Client: A lysine juts from a loop of this bacterial YgiT-type zinc finger domain-containing protein, and my antibody Fv surrounds it with acidic side chains.

The target is: MICDVCGQGNARIRFLSRSYGKGETLLVIENVPVVSCPDCGESYLTAETLHQIDRIKRERKTLSVERPVEVATFA

The starting design is: VH: QVQLVQSGAEVKKPGASVKVSCKASGYNFTNFDIEWVRQAPRQGLEWMGEIDPKRGTTRLNQKFKDRVTMTRDTSTSTVYMELSSLRSEDTAVYYCARYDEIGGPAYWGQGTLVTVSS VL: DIVMTQTPLSLSVTPGQPASISCRSSQSLFSENYGEELYWYLHKPGQPPQLLIYEIILRTSGVPDRFSGSGSGTDFTLKISRVEAEDVGVYYCMQDNEDSETFGGGTKVEIK

Predicted starting complex, target first:
């Protein structure tokens, strides 16, 4: 696919788990589709994906599950 | 609803310290990070750091790391920013802000003017 | 530190006309581990900064749809489709890369 950053045609989709928010309201979203270009090394999210992430954030009570997470602080 | 109320304006001499308070209300205080941002006269906005009020841990702008201390008191829902070894260029309005659950720092205190003059 | 460079430094706009503000980062803002943290603020003297846009493109609640954000990598844009009197102030982009937050230098928008 065409890379929006460099214009080359070799970009591809890969899937990442990414964190959103801070502190006790941290949200992890799994399988986020990310456009990655091997030619320029840049990666980005499409506007459609960013809007879908925002919907997940706004509807997190129904679209996500709560799991306990251990947090350690490096001294 | 969500409200951040800061301490009043201060006038300080060079070399002194200032401690600005930010009292939070209308939400669960320990659930949201608080950030500090300042603006000197005729200057842009400058991030100073943030504090996790549950753990007391901080993330600080390296420019201020040796001069800034951020603390909190969970019993009064208050965060503090202390800036030491004050210089005239530290004259600024200091803001606290709370990170919005959906996105970014969206709730701001009213600002605290700190004037450093000899 | 990531340097955020805004252009132009100021805009003088006829009411009802569009405005466009550019923000360029010194390195890509993409993170493998953390979501996109590119924000736009409006700051009016005597008031706290007002968050307009988060996550590059998303409007904060209550922000009119005449404000739109776009961009990726190192190049980001805020557009105001029709400037109104209440839009006057200094606009800032800001990034958060988990190490630090940095603001652009600001773009002053005035009515002509």
């Amino acid at each position: 696919m065409i890379c929006d950053v460099c214009g080359q045609g070799n970009a591809r989709i890969r899937f990442l788990s990414r964190s959103y928010g801070k502190g006790e309201t941290l949200l992890v979203i799994e399988n986020v589709p990310v456009v990655s270009c091997p030619d320029c090394g840049e990666s980005y999210l499409t506007a459609e994906t960013l809007h879908q992430i925002d919907r997940i954030k706004r509807e997190r009570k129904t679209l996500s599950v709560e799991r306990p997470v251990e947090v350690a602080t490096f001294a | 609803q969500v409200q951040l109320v800061q301490s009043g304006a201060e006038v300080k001499k060079p070399g002194a310290s200032v401690k600005v308070s930010c009292k939070a209300s209308g939400y669960n205080f320990t659930n949201f990070d608080i950030e500090w941002v300042r603006q000197a006269p005729r200057q842009g906005l400058e991030w100073m750091g943030e504090i996790d009020p549950k753990r007391g841990t901080t993330r600080l702008n390296q420019k201020f790391k040796d001069r800034v201390t951020m603390t909190r008191d969970t019993s009064t829902s208050t965060v503090y920013m202390e800036l030491s070894s004050l210089r005239s260029e530290d004259t600024a309005v200091y803001y606290c802000a709370r990170y919005d659950e959906i996105g970014g720092p969206a709730y701001w205190g009213q600002g605290t003017l700190v004037t450093v003059s000899s | 530190d990531i340097v955020m460079t805004q252009t132009p430094l100021s805009l003088s706009v006829t009411p009802g006309q569009p405005a466009s503000i550019s923000c360029r980062s010194s390195q890509s803002l993409f993170s493998e581990n953390y979501g996109e943290e590119l924000y736009w603020y409006l700051h009016k003297p005597g008031q706290p900064p007002q968050l307009l846009i988060y996550e590059i493109i998303l409007r904060t609640s209550g922000v009119p749809d005449r404000f739109s954000g776009s961009g990726s990598g190192t190049d980001f844009t805020l557009k105001i489709s029709r400037v109104e009197a209440e839009d006057v102030g200094v606009y800032y982009c800001m990034q958060d890369n988990e190490d630090s937050e940095t603001f652009g230098g600001g773009t002053k928008v005035e009515i002509k």

Consultant: That is target K22, numbering sequentially along each chain, without an antibody scheme. I mark binder residues VH or VL; the rest are the target's. All structures and binding effects here are computed and await experimental confirmation.

Client: What does VL E37G do? This CDR-L1 glutamate has no lasting target contact.

Consultant: Predicted affinity is higher, making this the incumbent, the design later trials build on. Glycine makes no contact either, but K22 trades its salt bridges from VH E35 and E50 to VH D33 and D52. The benefit is presumably indirect, perhaps through loop flexibility.

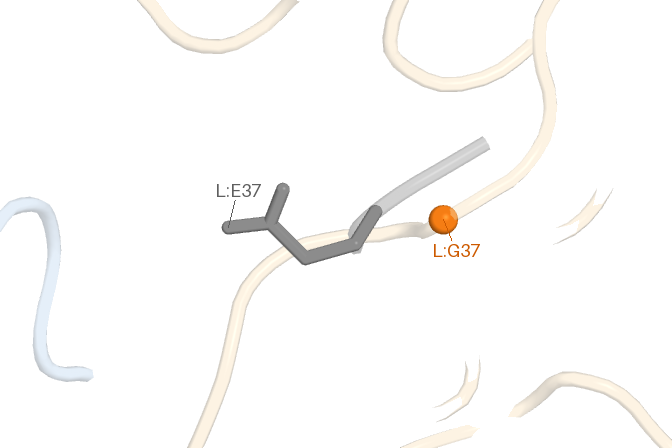
VL E37G, old side chain gray and new orange, with no target residue (otherwise blue) near enough to draw. Each close-up shows one of several predicted models, with close polar atoms joined by dashes; only those that persist from model to model count as bonds in the text.

Client: And VH D33A + VL F30Y + VL R59L? The aspartate pairs with K22, the phenylalanine rests against V34, S43 and Y44, and the arginine grazes R58.

Consultant: Predicted affinity is much lower. Alanine and leucine lose touch with the target, while tyrosine keeps only V34 and S43. Any of these losses could contribute.

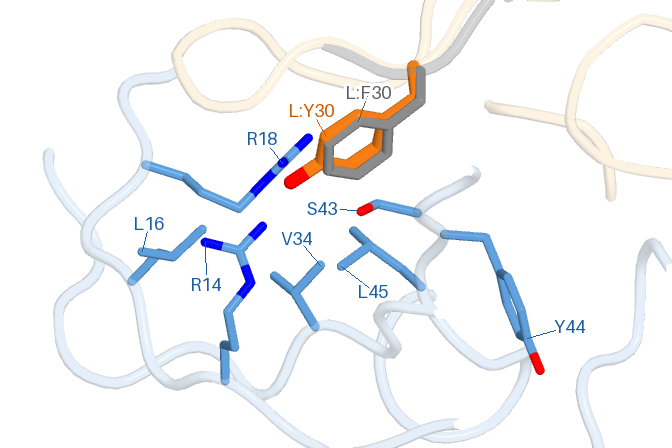
VL F30Y beside target V34, S43 and Y44.

Client: What about VH D33G + VL F30L + VL Y34H? Besides those K22 and V34 partners, it changes a tyrosine that touches S19 and has a backbone hydrogen bond with R18.

Consultant: It gives far lower predicted affinity. No reliable binding arrangement emerges, so contacts cannot say why.

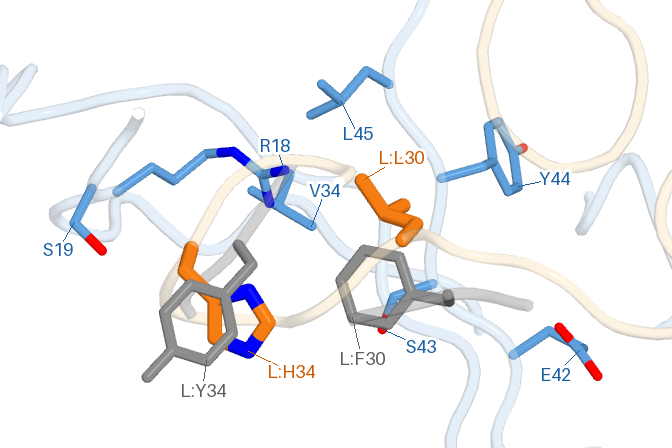
VL F30L + VL Y34H near target R18, S19 and V34.

Client: Suppose VL F30R alone replaces the ring against V34, S43 and Y44?

Consultant: Predicted affinity is sharply lower, and the binder's placement is uncertain. A charge probably suits this largely hydrophobic patch poorly.

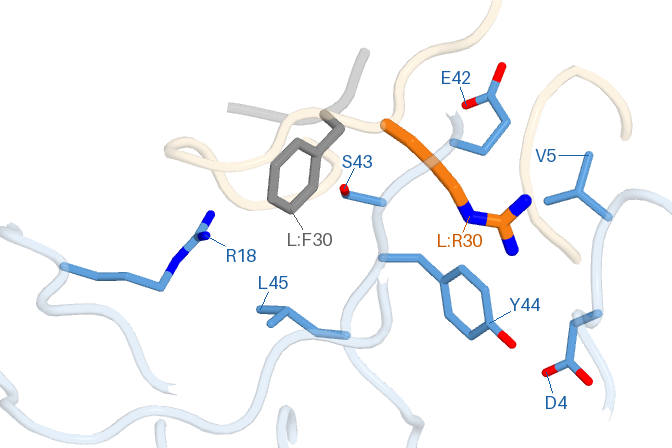
VL F30R near target S43, Y44 and L45.

Client: In CDR-L2, how does VL I57T + VL L58E + VL R59K fare? Isoleucine covers A47, L50 and H51, leucine meets H51 and D54, and arginine skims R58.

Consultant: Predicted affinity is far lower, with no dependable structure. Polar replacements may spoil packing against this helix, and glutamate could repel D54.

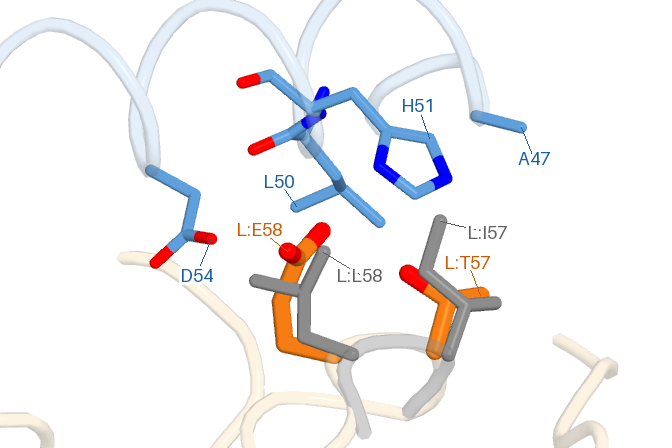
VL I57T + VL L58E, laid onto the earlier pose, by target A47, L50, H51 and D54.

Client: Back at the V34, S43 and Y44 patch, what about VL F30T?

Consultant: This has much lower predicted affinity. Threonine touches Y44 and hydrogen-bonds to the S43 backbone but loses V34, while VL N33 and Y34 lose backbone bonds with S19 and R18. The ring may hold the whole loop in register.

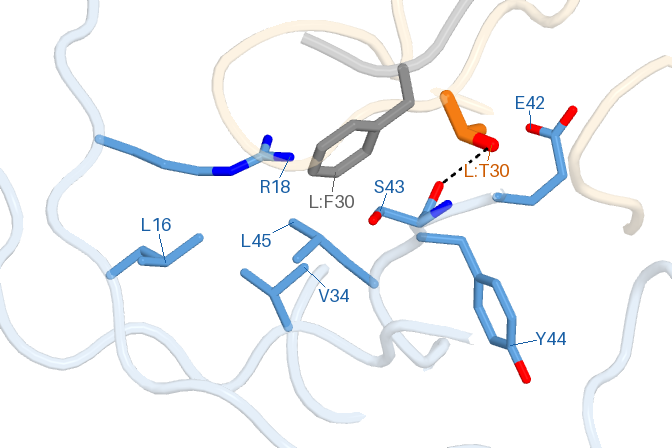
VL F30T among target V34, S43 and Y44.

Client: Take VH D33E + VL S31P + VL E32S. The aspartate bridges to K22, both VL residues have backbone bonds with R18, and the glutamate pairs with R14.

Consultant: Predicted affinity ends up far lower, and the contacts are too uncertain to read. Proline may distort the loop, and serine cannot replace the charge facing R14.

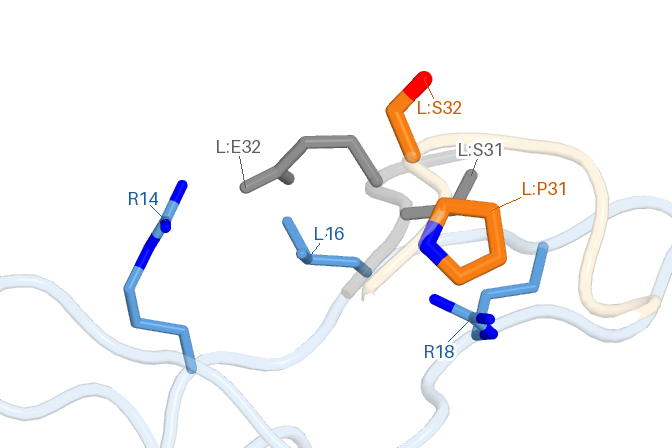
VL S31P + VL E32S near target R14, L16 and R18.

Client: And VL S31Y + VL E32Q, at those same R18 and R14 contacts?

Consultant: Predicted affinity is lower. Both bonds with R18 survive and glutamine lies against L16, but the R14 salt bridge disappears. That is a plausible cost, though tyrosine's bulk may also matter.

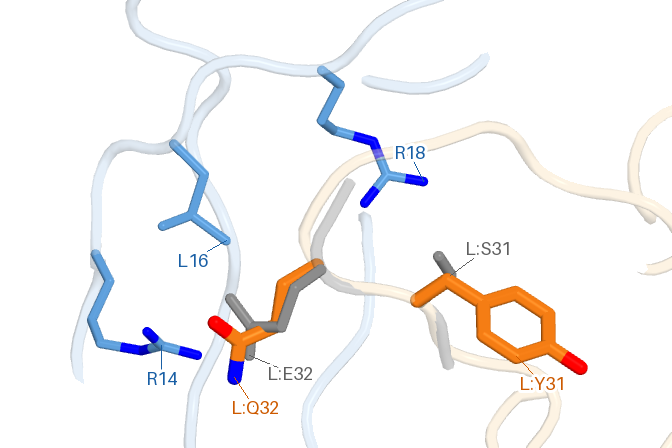
VL S31Y + VL E32Q beside target R14, L16 and R18.

Client: What does VL Y34F do, where tyrosine meets R18 and S19?

Consultant: Predicted affinity is about the same, so the incumbent stays. Phenylalanine keeps both contacts, suggesting the hydroxyl is dispensable.

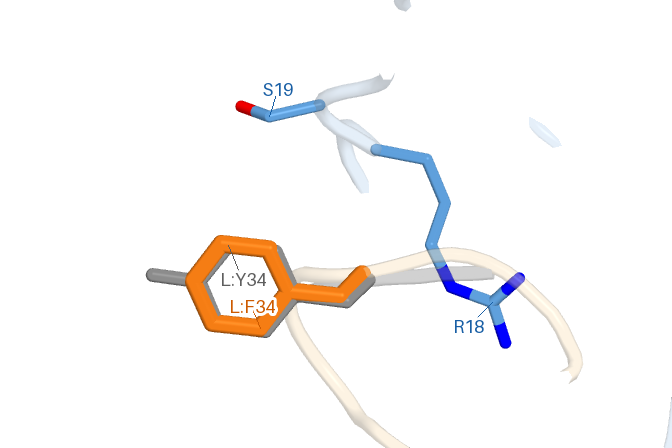
VL Y34F with target R18 and S19.

Client: How about VH D33Y + VL E32D + VL L58I? The aspartate pairs with K22, the glutamate engages R14 and R18, and the leucine touches H51 and D54.

Consultant: Predicted affinity is higher, and all three enter the incumbent. Tyrosine lies against K22 and G23, while VH E50 replaces VH D52 as a K22 partner. The new aspartate retains R14 and adds L16; isoleucine keeps leucine's contacts. A ring may suit lysine's hydrocarbon stem, but no mutation is isolated here.

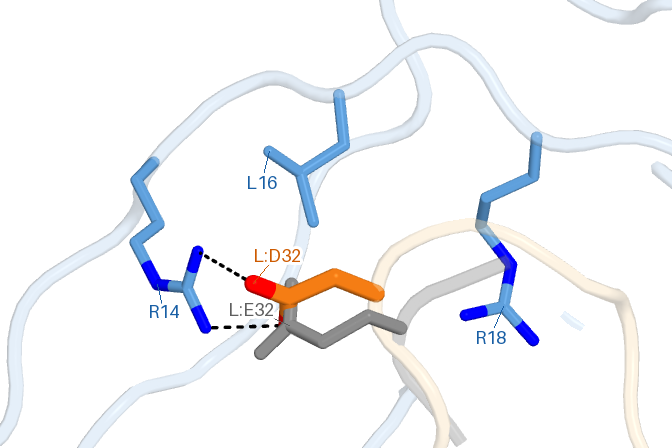
VL E32D facing target R14, L16 and R18.

Client: Then VH N31D + VL D32E? The asparagine brushes E24 and T25, and the aspartate holds R14 and L16.

Consultant: Predicted affinity hardly moves, and neither is kept. VH D31 remains peripheral, and VL E32 still pairs with R14, so either acid seems to serve.

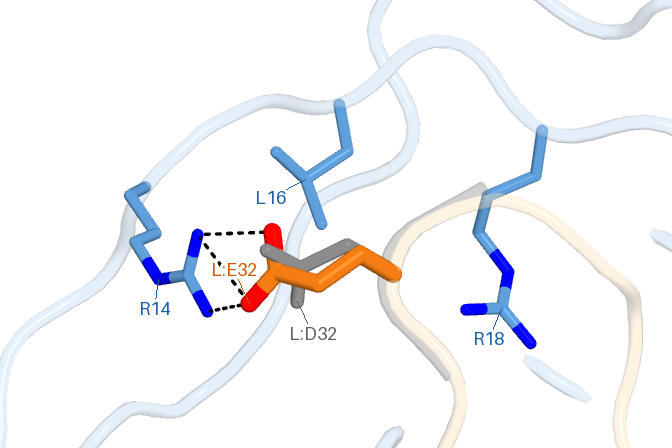
VL D32E facing target R14, L16 and R18.

Client: What if VL I58K replaces the isoleucine against H51 and D54?

Consultant: The prediction is much lower affinity, although lysine hydrogen-bonds to H51 and forms a salt bridge with D54. Those bonds may not repay stripping water from a charge and losing branched hydrophobic packing. VL E55 also comes close to the like-charged D54.

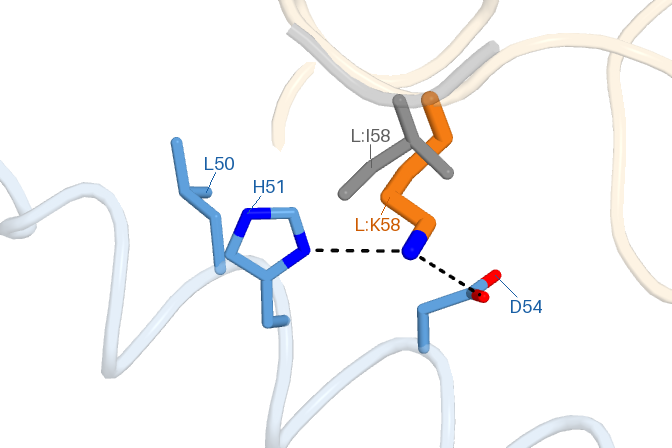
VL I58K against target L50, H51 and D54.

Client: And VH E35L, where glutamate only just reaches K22?

Consultant: Predicted affinity is essentially unchanged, and the incumbent stands. Leucine makes no persistent contact, so this acid appears expendable.

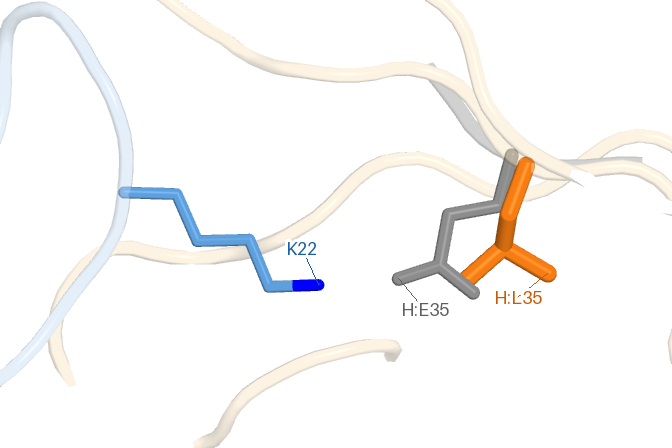
VH E35L near target K22.

Client: What about VH R59K + VL D96T? Arginine puts a like charge near K22, and aspartate pairs with it.

Consultant: Predicted affinity stays level, so neither carries forward. Both positions lose contact, and VL E101 loses its K22 bridge too. Relieved repulsion might offset lost attraction, or these bridges may simply add little.

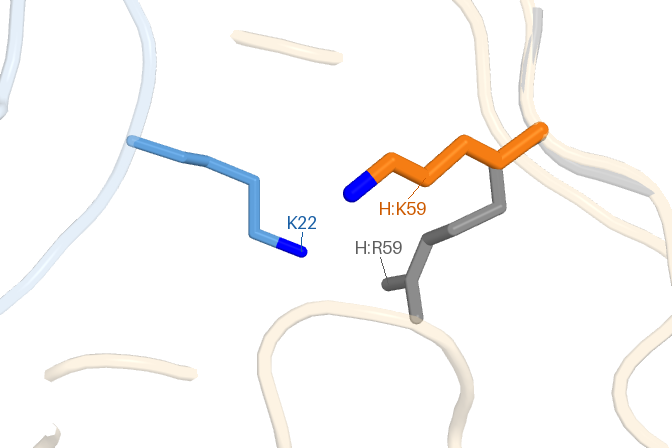
VH R59K near target K22.

Client: How does VH N31K + VL E36D do? The asparagine skims E24 and T25, and the glutamate now has no stable partner.

Consultant: Predicted affinity is higher, giving a new incumbent. Lysine rests on T25. Aspartate touches Y20, hydrogen-bonds to the G21 backbone and pairs with K57, which VL E55 also engages. The shorter acid seems to fit this niche, though either mutation could supply the gain.

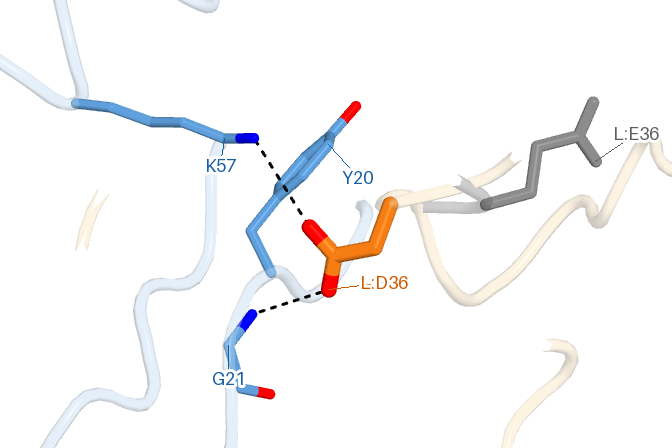
VL E36D among target Y20, G21 and K57.

Client: And VL F30S + VL Y54F? The phenylalanine now covers V34, S43, Y44 and L45, and the framework tyrosine leans on and hydrogen-bonds to D54.

Consultant: Predicted affinity is far lower. Serine hydrogen-bonds to E42 and the S43 backbone but abandons the hydrophobic contacts, and VL F54 scarcely reaches D54 or R58. Losing the position 30 ring fits the earlier drops, though the missing hydroxyl may contribute.

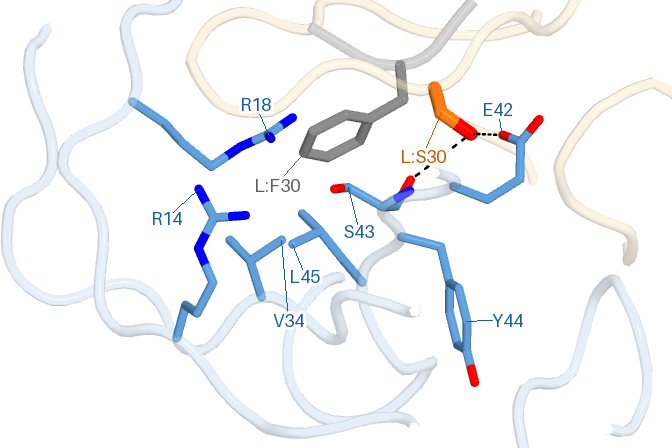
VL F30S near target V34, E42, S43, Y44 and L45.

Client: Which design comes out best?

Consultant: The one carrying VH N31K + VH D33Y + VL E32D + VL E36D + VL E37G + VL L58I, with a confidently modelled interface and far higher predicted affinity than the start.

Its sequence is: VH: QVQLVQSGAEVKKPGASVKVSCKASGYNFTKFYIEWVRQAPRQGLEWMGEIDPKRGTTRLNQKFKDRVTMTRDTSTSTVYMELSSLRSEDTAVYYCARYDEIGGPAYWGQGTLVTVSS VL: DIVMTQTPLSLSVTPGQPASISCRSSQSLFSDNYGDGLYWYLHKPGQPPQLLIYEIIIRTSGVPDRFSGSGSGTDFTLKISRVEAEDVGVYYCMQDNEDSETFGGGTKVEIK

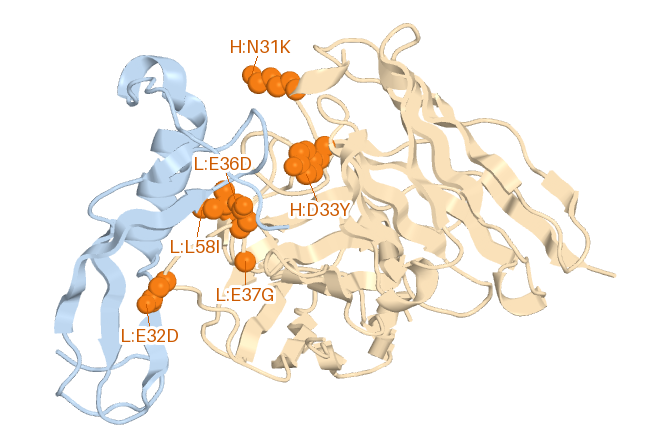
The final complex, target pale blue and binder pale orange, with mutated side chains as orange spheres.

Client: So what does this target want from a binder?

Consultant: The predictions favor phenylalanine at VL 30, against the patch from V34 and S43 to L45; every variant replacing it fares far worse. They also favor branched hydrophobic residues at VL 57 and 58 along the helix, and a CDR-L1 that keeps its backbone bonds with R18 and S19.

Around that core, they favor glycine at VL 37 and, on evidence from combined mutations, an acid at VL 32 for R14, aspartate at VL 36 for K57, tyrosine at VH 33 against K22 and lysine at VH 31 against T25. Some acids around K22 appear dispensable, as does the hydroxyl at VL 34.

Above all, avoid trading hydrophobic packing at VL 30 or 58 for polar or charged side chains: predicted affinity is lower even when new hydrogen bonds or salt bridges form.